Reshaping a minibinder against a rhodanese domain protein

The surface this binder covered on its target, a rhodanese domain-containing protein from Campylobacterota, included a leucine-rich N-terminal helix, a loop bearing a tyrosine, and nearby helices mixing hydrophobic and acidic side chains. The binder was an 87-residue, three-helix miniprotein. All structures and effects on binding were computed, not measured.

Target sequence: MKKTILALLLLGTSLFADLKQAWATPEFMEKNPNINIIDIRTPGEWRETGIVKDSVPIMFFNEQGRYDIPQFIAALDKVVKKGEVFALICRTGSRTGEVSRFLAKDLGYNVIDLKGGIMNMMHMGYKPVKYLK

Starting binder: MSALDALIEAFEELQEYFKGTPEAEQGEMIVEKLVEFRKEMKENGPTEELEKEFEKWYLVLAALARRLAERLEEREERERRRGRRRQ

The two are predicted to dock like this:
Amino acid sequence: MKKTILALLLLGTSLFADLKQAWATPEFMEKNPNINIIDIRTPGEWRETGIVKDSVPIMFFNEQGRYDIPQFIAALDKVVKKGEVFALICRTGSRTGEVSRFLAKDLGYNVIDLKGGIMNMMHMGYKPVKYLK
Amino acid sequence: MSALDALIEAFEELQEYFKGTPEAEQGEMIVEKLVEFRKEMKENGPTEELEKEFEKWYLVLAALARRLAERLEEREERERRRGRRRQ
Repeated sequence: MKKTILALLLLGTSLFADLKQAWATPEFMEKNPNINIIDIRTPGEWRETGIVKDSVPIMFFNEQGRYDIPQFIAALDKVVKKGEVFALICRTGSRTGEVSRFLAKDLGYNVIDLKGGIMNMMHMGYKPVKYLK
Repeated sequence: MSALDALIEAFEELQEYFKGTPEAEQGEMIVEKLVEFRKEMKENGPTEELEKEFEKWYLVLAALARRLAERLEEREERERRRGRRRQ
């Protein structure tokens, strides 16, 4: 591999990492009532469990594990402003761990990875709102 | 060479190793859009909207190239380890 490609990589990673983590809990939601929460699960998952109240469903990985980064970023930018702190949630936290790192380190977003996902919320007694689409 | 030309050249070289992947296909579409934005700004002058779109998609292309470069480095490191064991 050419060293110029590797050098370009190193230059791109040096400036913009503000990745935070917090547990996905009802307490987090109560303490952060105005935060945008992006639910990156699939439509089938939203229908099955519902979604966190006022969260915005924007799928990242489809059921076959494929993704469309330009499409995801375009949808995300309609919801979050430049510099805005927002949160990501998925089922268990696995997908948001990967996606939040990409958004923060490669694209400079200020994102909170919600560990444990909506499953942790529900295990703690939270009742998601129904998703009818 | 402009920064965009250098990024495109790097991406296209990486693309040869990862044909058929989402990153390669999506990156190719972004390259085409960036070239169109640059052409439009050169011919009709920049606007605030065009400059914002250009900057956004430039960063996305750079991120895709970085992910592909990391995957290529991992593949080449595995090949160096296998070659070392044969000796």

In each trial, a script made replacements in the best design so far, called the reference. They were carried forward only if the variant became the new reference.

Trial 1 made W57→H and R67→S in binder helix 3, where W57 rested on target P70 and R67 on target F102. The prediction was a large regression from the reference. The variant could not be placed reliably on the target, leaving the cause open.

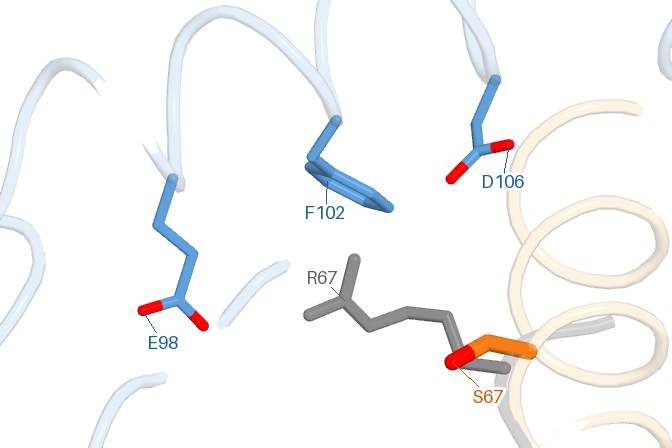
R67→S overlaid on the earlier pose near target E98, F102 and D106, with the old side chain gray, the new one orange and target residues blue. Each close-up shows one of several predicted models, with close polar atoms joined by dashes; the text goes by what most predictions agree on, which may be fewer bonds.

Trial 2 combined R66→Y and A69→V. Binder R66 touched target G12 and formed a salt bridge with D106, while binder A69 lay against target L9. Relative to the reference, predicted binding was far worse. No dependable pose emerged; losing the charge pair or crowding the alanine's site could have contributed.

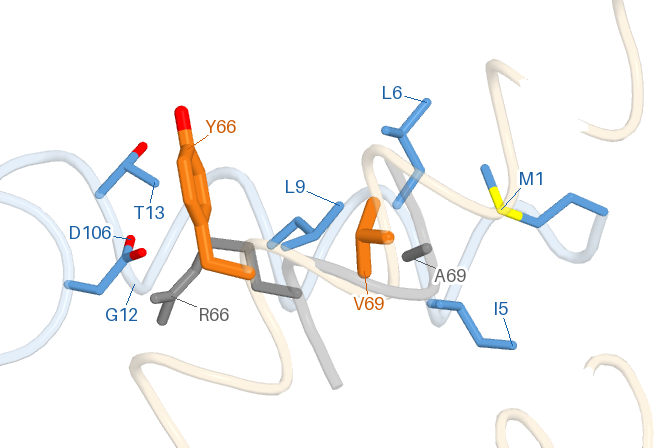
R66→Y and A69→V overlaid on the earlier pose near target L9, G12 and D106.

Trial 3 made P22→K and E70→L, at positions touching target Y67 and L9, respectively. The pair was predicted to impair binding. Its placement was too uncertain for contacts to explain why.

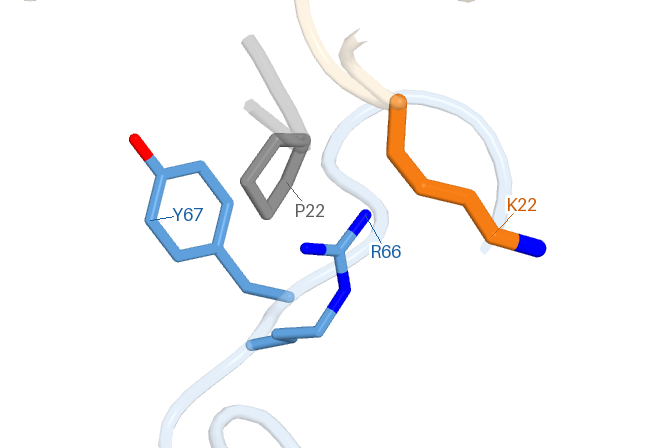
P22→K beside target R66 and Y67.

Trial 4 paired Q26→N with L72→Y. Q26, in binder helix 2, hydrogen-bonded to the backbone of target Y67 and I69 and leaned on D68 and P70; binder L72 grazed target M1. Binding-wise, the variant was modelled as improved, and it became the reference. In a shifted pose, the asparagine kept the backbone bonds and nestled against target Y67 and I69, the tyrosine settled onto target M1, and binder G20 gained a backbone hydrogen bond to target R66. The shorter amide may have drawn the loop closer, though the aromatic ring could also have helped.

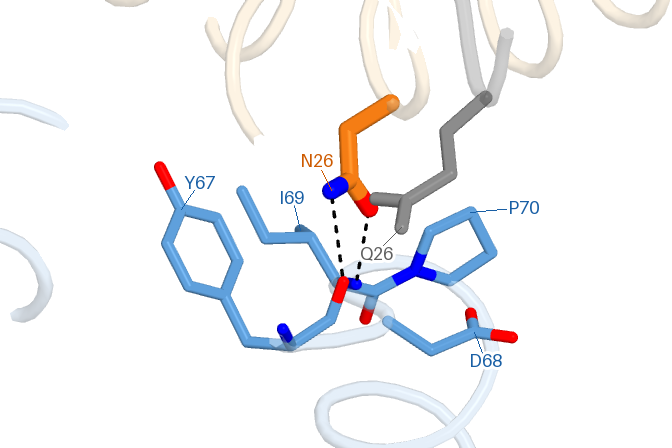
Q26→N beside target Y67, D68, I69 and P70.

Trial 5 made only A24→V, at a helix 2 position with no lasting target contact. For binding, it was predicted to be beneficial, and it was kept. Valine made no lasting contact either, so the interface offered no direct explanation.

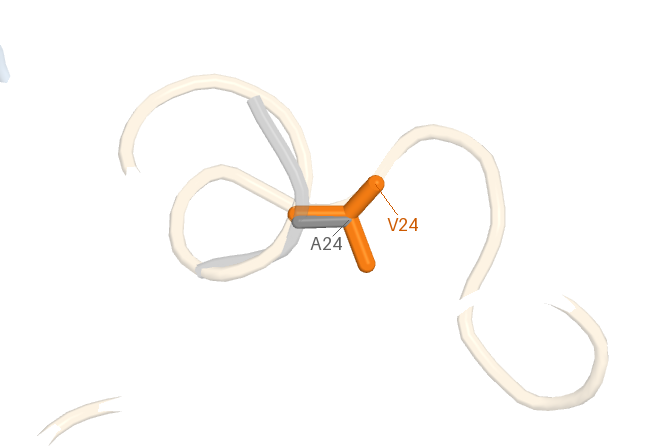
A24→V, with no target residue near enough to draw.

Trial 6 introduced L59→K, V60→E and A69→V. Binder L59 brushed target L107, V60 sat against target I69 and L107, and A69 met target L8 and L9. With these replacements, affinity was expected to fall sharply. There was no reliable pose. A glutamate among hydrophobic neighbors was one plausible cost, and enlarging the alanine another.

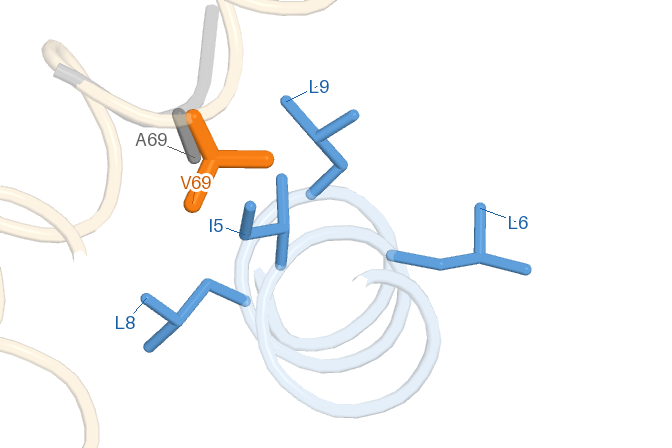
A69→V overlaid on the earlier pose near target I5, L6, L8 and L9.

Trial 7 made P22→Y and R66→N. The proline lay against target R66 and Y67, and the binder's arginine paired with target D106. The computed result was a large step back. No trustworthy pose was found, but asparagine could not have supplied the charge for that salt bridge.

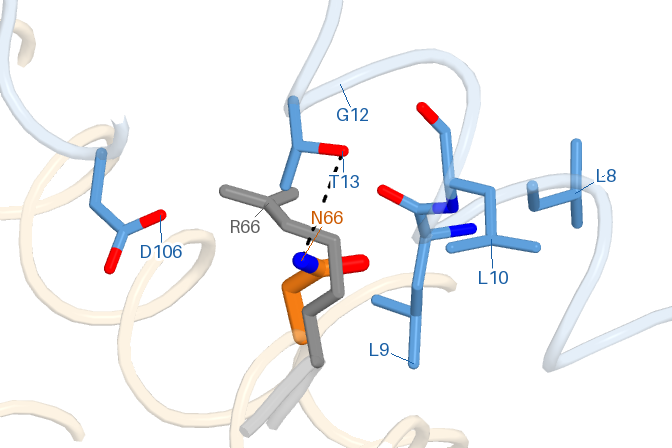
R66→N near target L9, G12 and D106.

Trial 8 tested L64→V and A69→L, where binder L64 touched target I69 and A69 touched target L8 and L9. Compared with the reference, the variant was predicted to bind worse. Valine hardly reached target I69, while leucine met target I5 and L9. Both were still hydrophobic, suggesting a problem of fit.

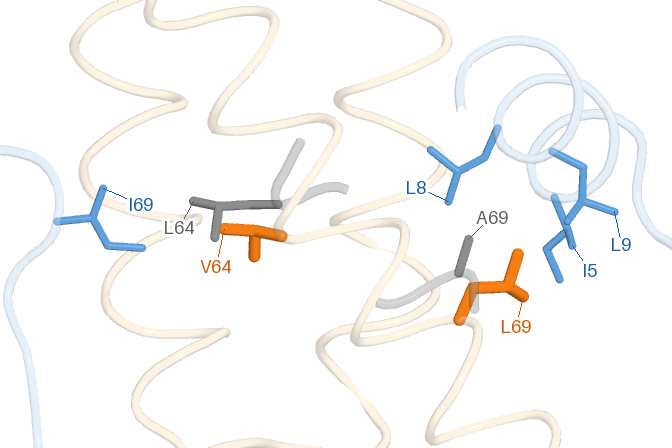
A69→L and L64→V with target I5, L8, L9 and I69.

Trial 9 brought A6→E, M29→K and L59→R. Binder A6 had no regular partner, M29 rested on target P70, and L59 skimmed target L107. The set was predicted to improve binding and became the reference. Lysine formed a salt bridge with target D68, arginine lay against target L15, and glutamate stayed off the interface. Either new contact could have accounted for the gain.

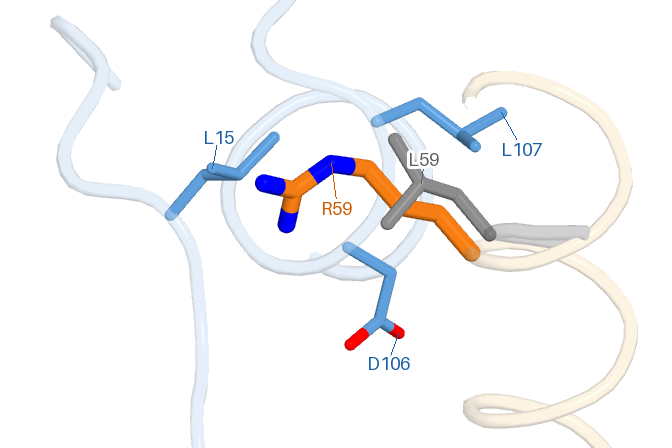
L59→R near target L15, D106 and L107.

Trial 10 made L14→F and K56→E. L14, in binder helix 1, touched target I5, and K56 formed a salt bridge with target D77. Modelled binding was impaired. Phenylalanine found no stable contact, and glutamate paired with target K82 instead, which apparently did not make up for the losses.

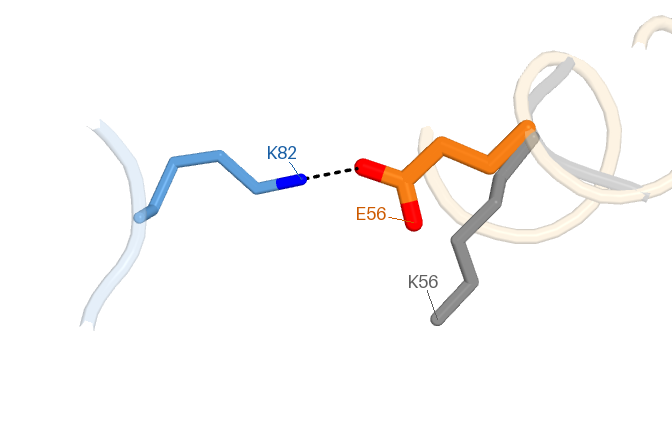
K56→E near target K82, with the old binder overlaid on the new pose.

Trial 11 combined N26→G, K56→H and A65→L. Binder N26 held the backbone of target Y67 and I69, K56 paired with target D77, and A65 touched target L8. For predicted binding, this was strongly detrimental. Histidine hydrogen-bonded to target D77 and leucine stayed on target L8, but glycine lost the backbone bonds. That loss and the missing salt bridge were both likely costs.

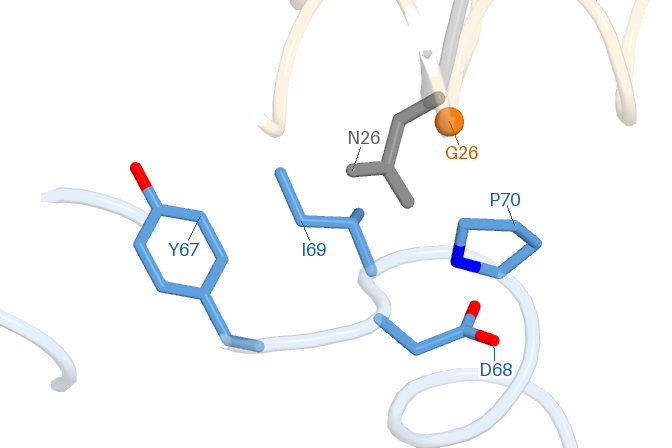
N26→G beside target Y67, D68, I69 and P70.

Trial 12 tried F37→Y, at a position without a steady target contact, and A65→T, against target L8. With this pair, affinity was expected to hold about steady, and the reference stayed. Tyrosine remained off the interface and threonine kept the contact with target L8, suggesting some tolerance there.

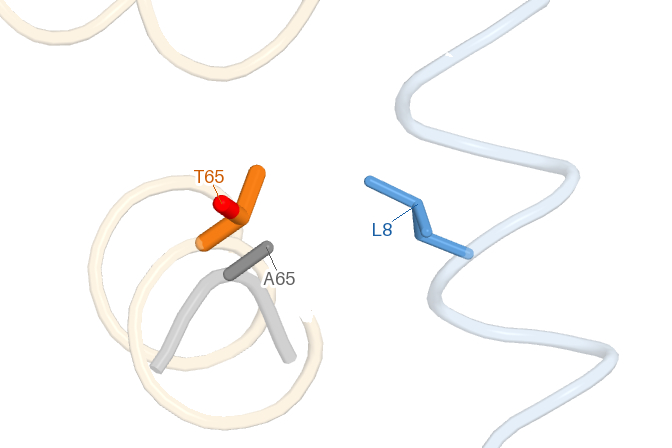
A65→T beside target L8.

Trial 13 made N26→Q and W57→M. The asparagine bonded to the target backbone at Y67 and I69, and the tryptophan covered target P70 and I73. The prediction was a steep regression. Glutamine kept those bonds, but methionine had no lasting contact, and binder G20 lost its bond to target R66. The longer amide may have displaced the loop, although its effect could not be separated from the tryptophan's loss.

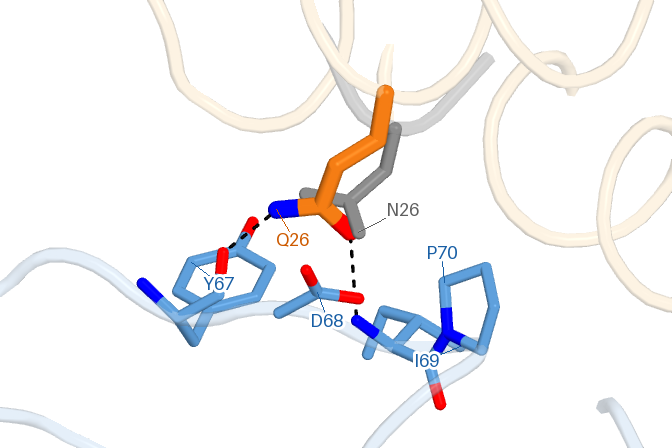
N26→Q beside target Y67, D68, I69 and P70.

Trial 14 combined K52→E, W57→H and A65→V. Binder K52 had no steady partner, W57 covered target P70 and I73, and A65 met target L8. Relative to the reference, predicted binding was about the same, so nothing was kept. Histidine and valine made only glancing contacts, while glutamate gained a salt bridge with target K82. Tryptophan thus seemed dispensable here, perhaps because new contacts compensated.

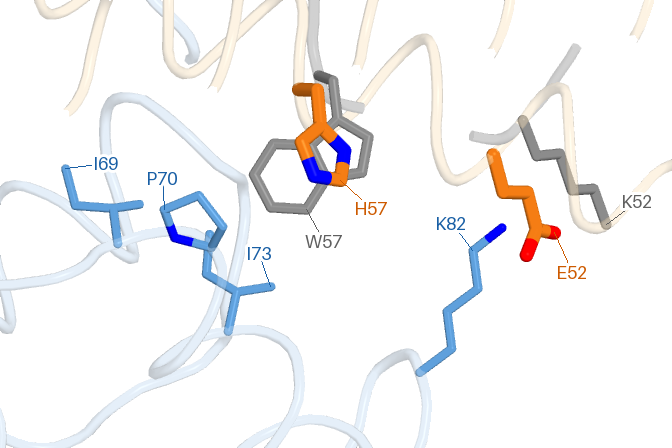
W57→H and K52→E with target I69, P70, I73 and K82.

Trial 15 made N26→Q, A65→V and Y72→L, at positions contacting the target's Y67 and I69, its L8, and its I5, respectively. They were predicted to impair binding severely, and no reliable pose emerged. Since the valine had been tolerated in trial 14, undoing trial 4 was the likelier cause.

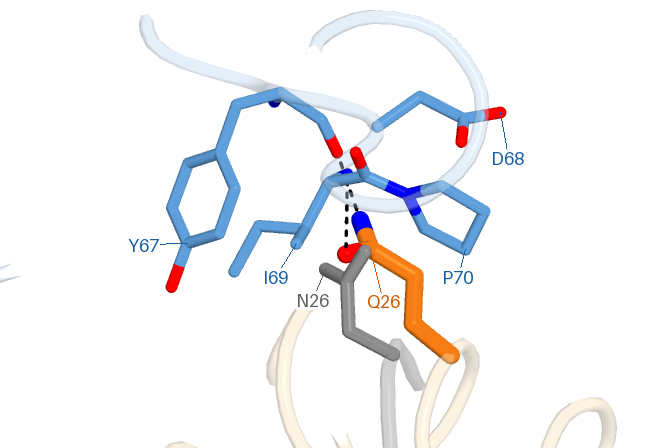
N26→Q near target Y67, D68, I69 and P70.

Trial 16 introduced N26→W, K56→E and R66→Q, whose original side chains engaged the target's backbone, D77 and D106, respectively. In modelled binding, the variant was greatly impaired. Its pose was uncertain, but losing the small amide and both positive charges plausibly removed important polar anchors.

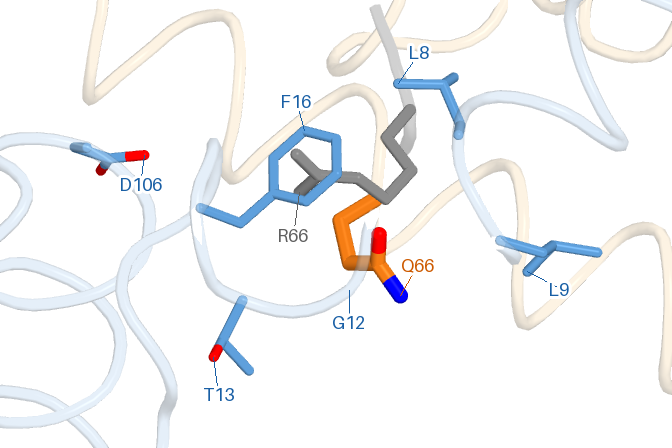
R66→Q near target L8, L9, G12 and D106.

Trial 17 paired V60→A with E73→L. Binder V60 touched target I69 and L107, and E73 touched target L9. For binding, the pair was computed to be beneficial, and it became the reference. Alanine only brushed target F102 and L107, leucine settled on target I5, and binder R66 gained contact with target L8. Leucine probably suited that greasy helix better than glutamate, though neither replacement was tested alone.

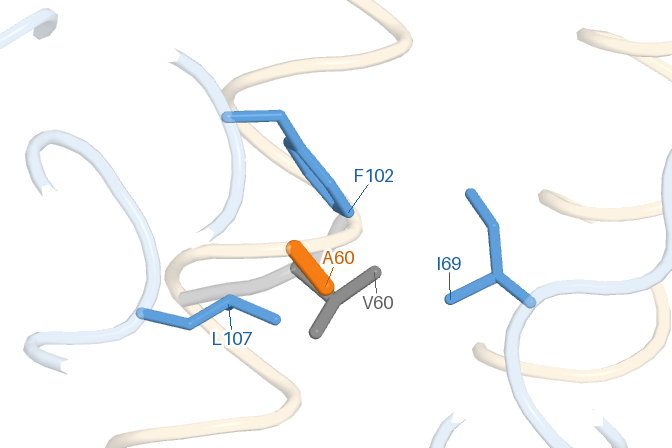
V60→A near target I69, F102 and L107.

This design was the best overall, predicted to bind far better than the start. It carried A6→E, A24→V, Q26→N, M29→K, L59→R, V60→A, L72→Y and E73→L.

Final binder: MSALDELIEAFEELQEYFKGTPEVENGEKIVEKLVEFRKEMKENGPTEELEKEFEKWYRALAALARRLAERYLEREERERRRGRRRQ

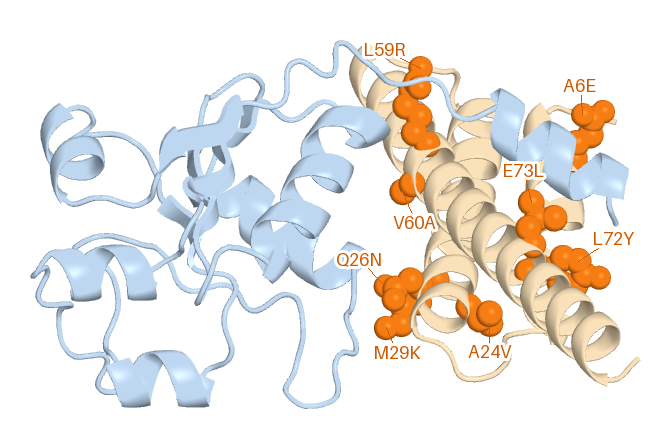
The final complex, with the target pale blue, the binder pale orange and side chains that differ from the start as orange spheres.

The predictions favored a binder with asparagine at 26 to hydrogen-bond to the backbone of target Y67 and I69, and proline at 22 against the same loop. They favored positive charges facing the target's aspartates: binder K29 at D68, K56 at D77 and R66 at D106, with binder R59 reaching target T13 and L15. Along the target's N-terminal helix, they favored tyrosine at binder position 72, leucine at 73 and a small alanine at 69. Binder W57 covered target P70 and I73, though histidine was tolerated in one combination, and valine at 24 helped without a steady target contact.

The predictions disfavored variants that enlarged binder A69, replaced N26 or P22, removed the positive charge at 56 or 66, or put an acid at 60. Because only A24→V was tested alone, the other preferences were inferences from combinations.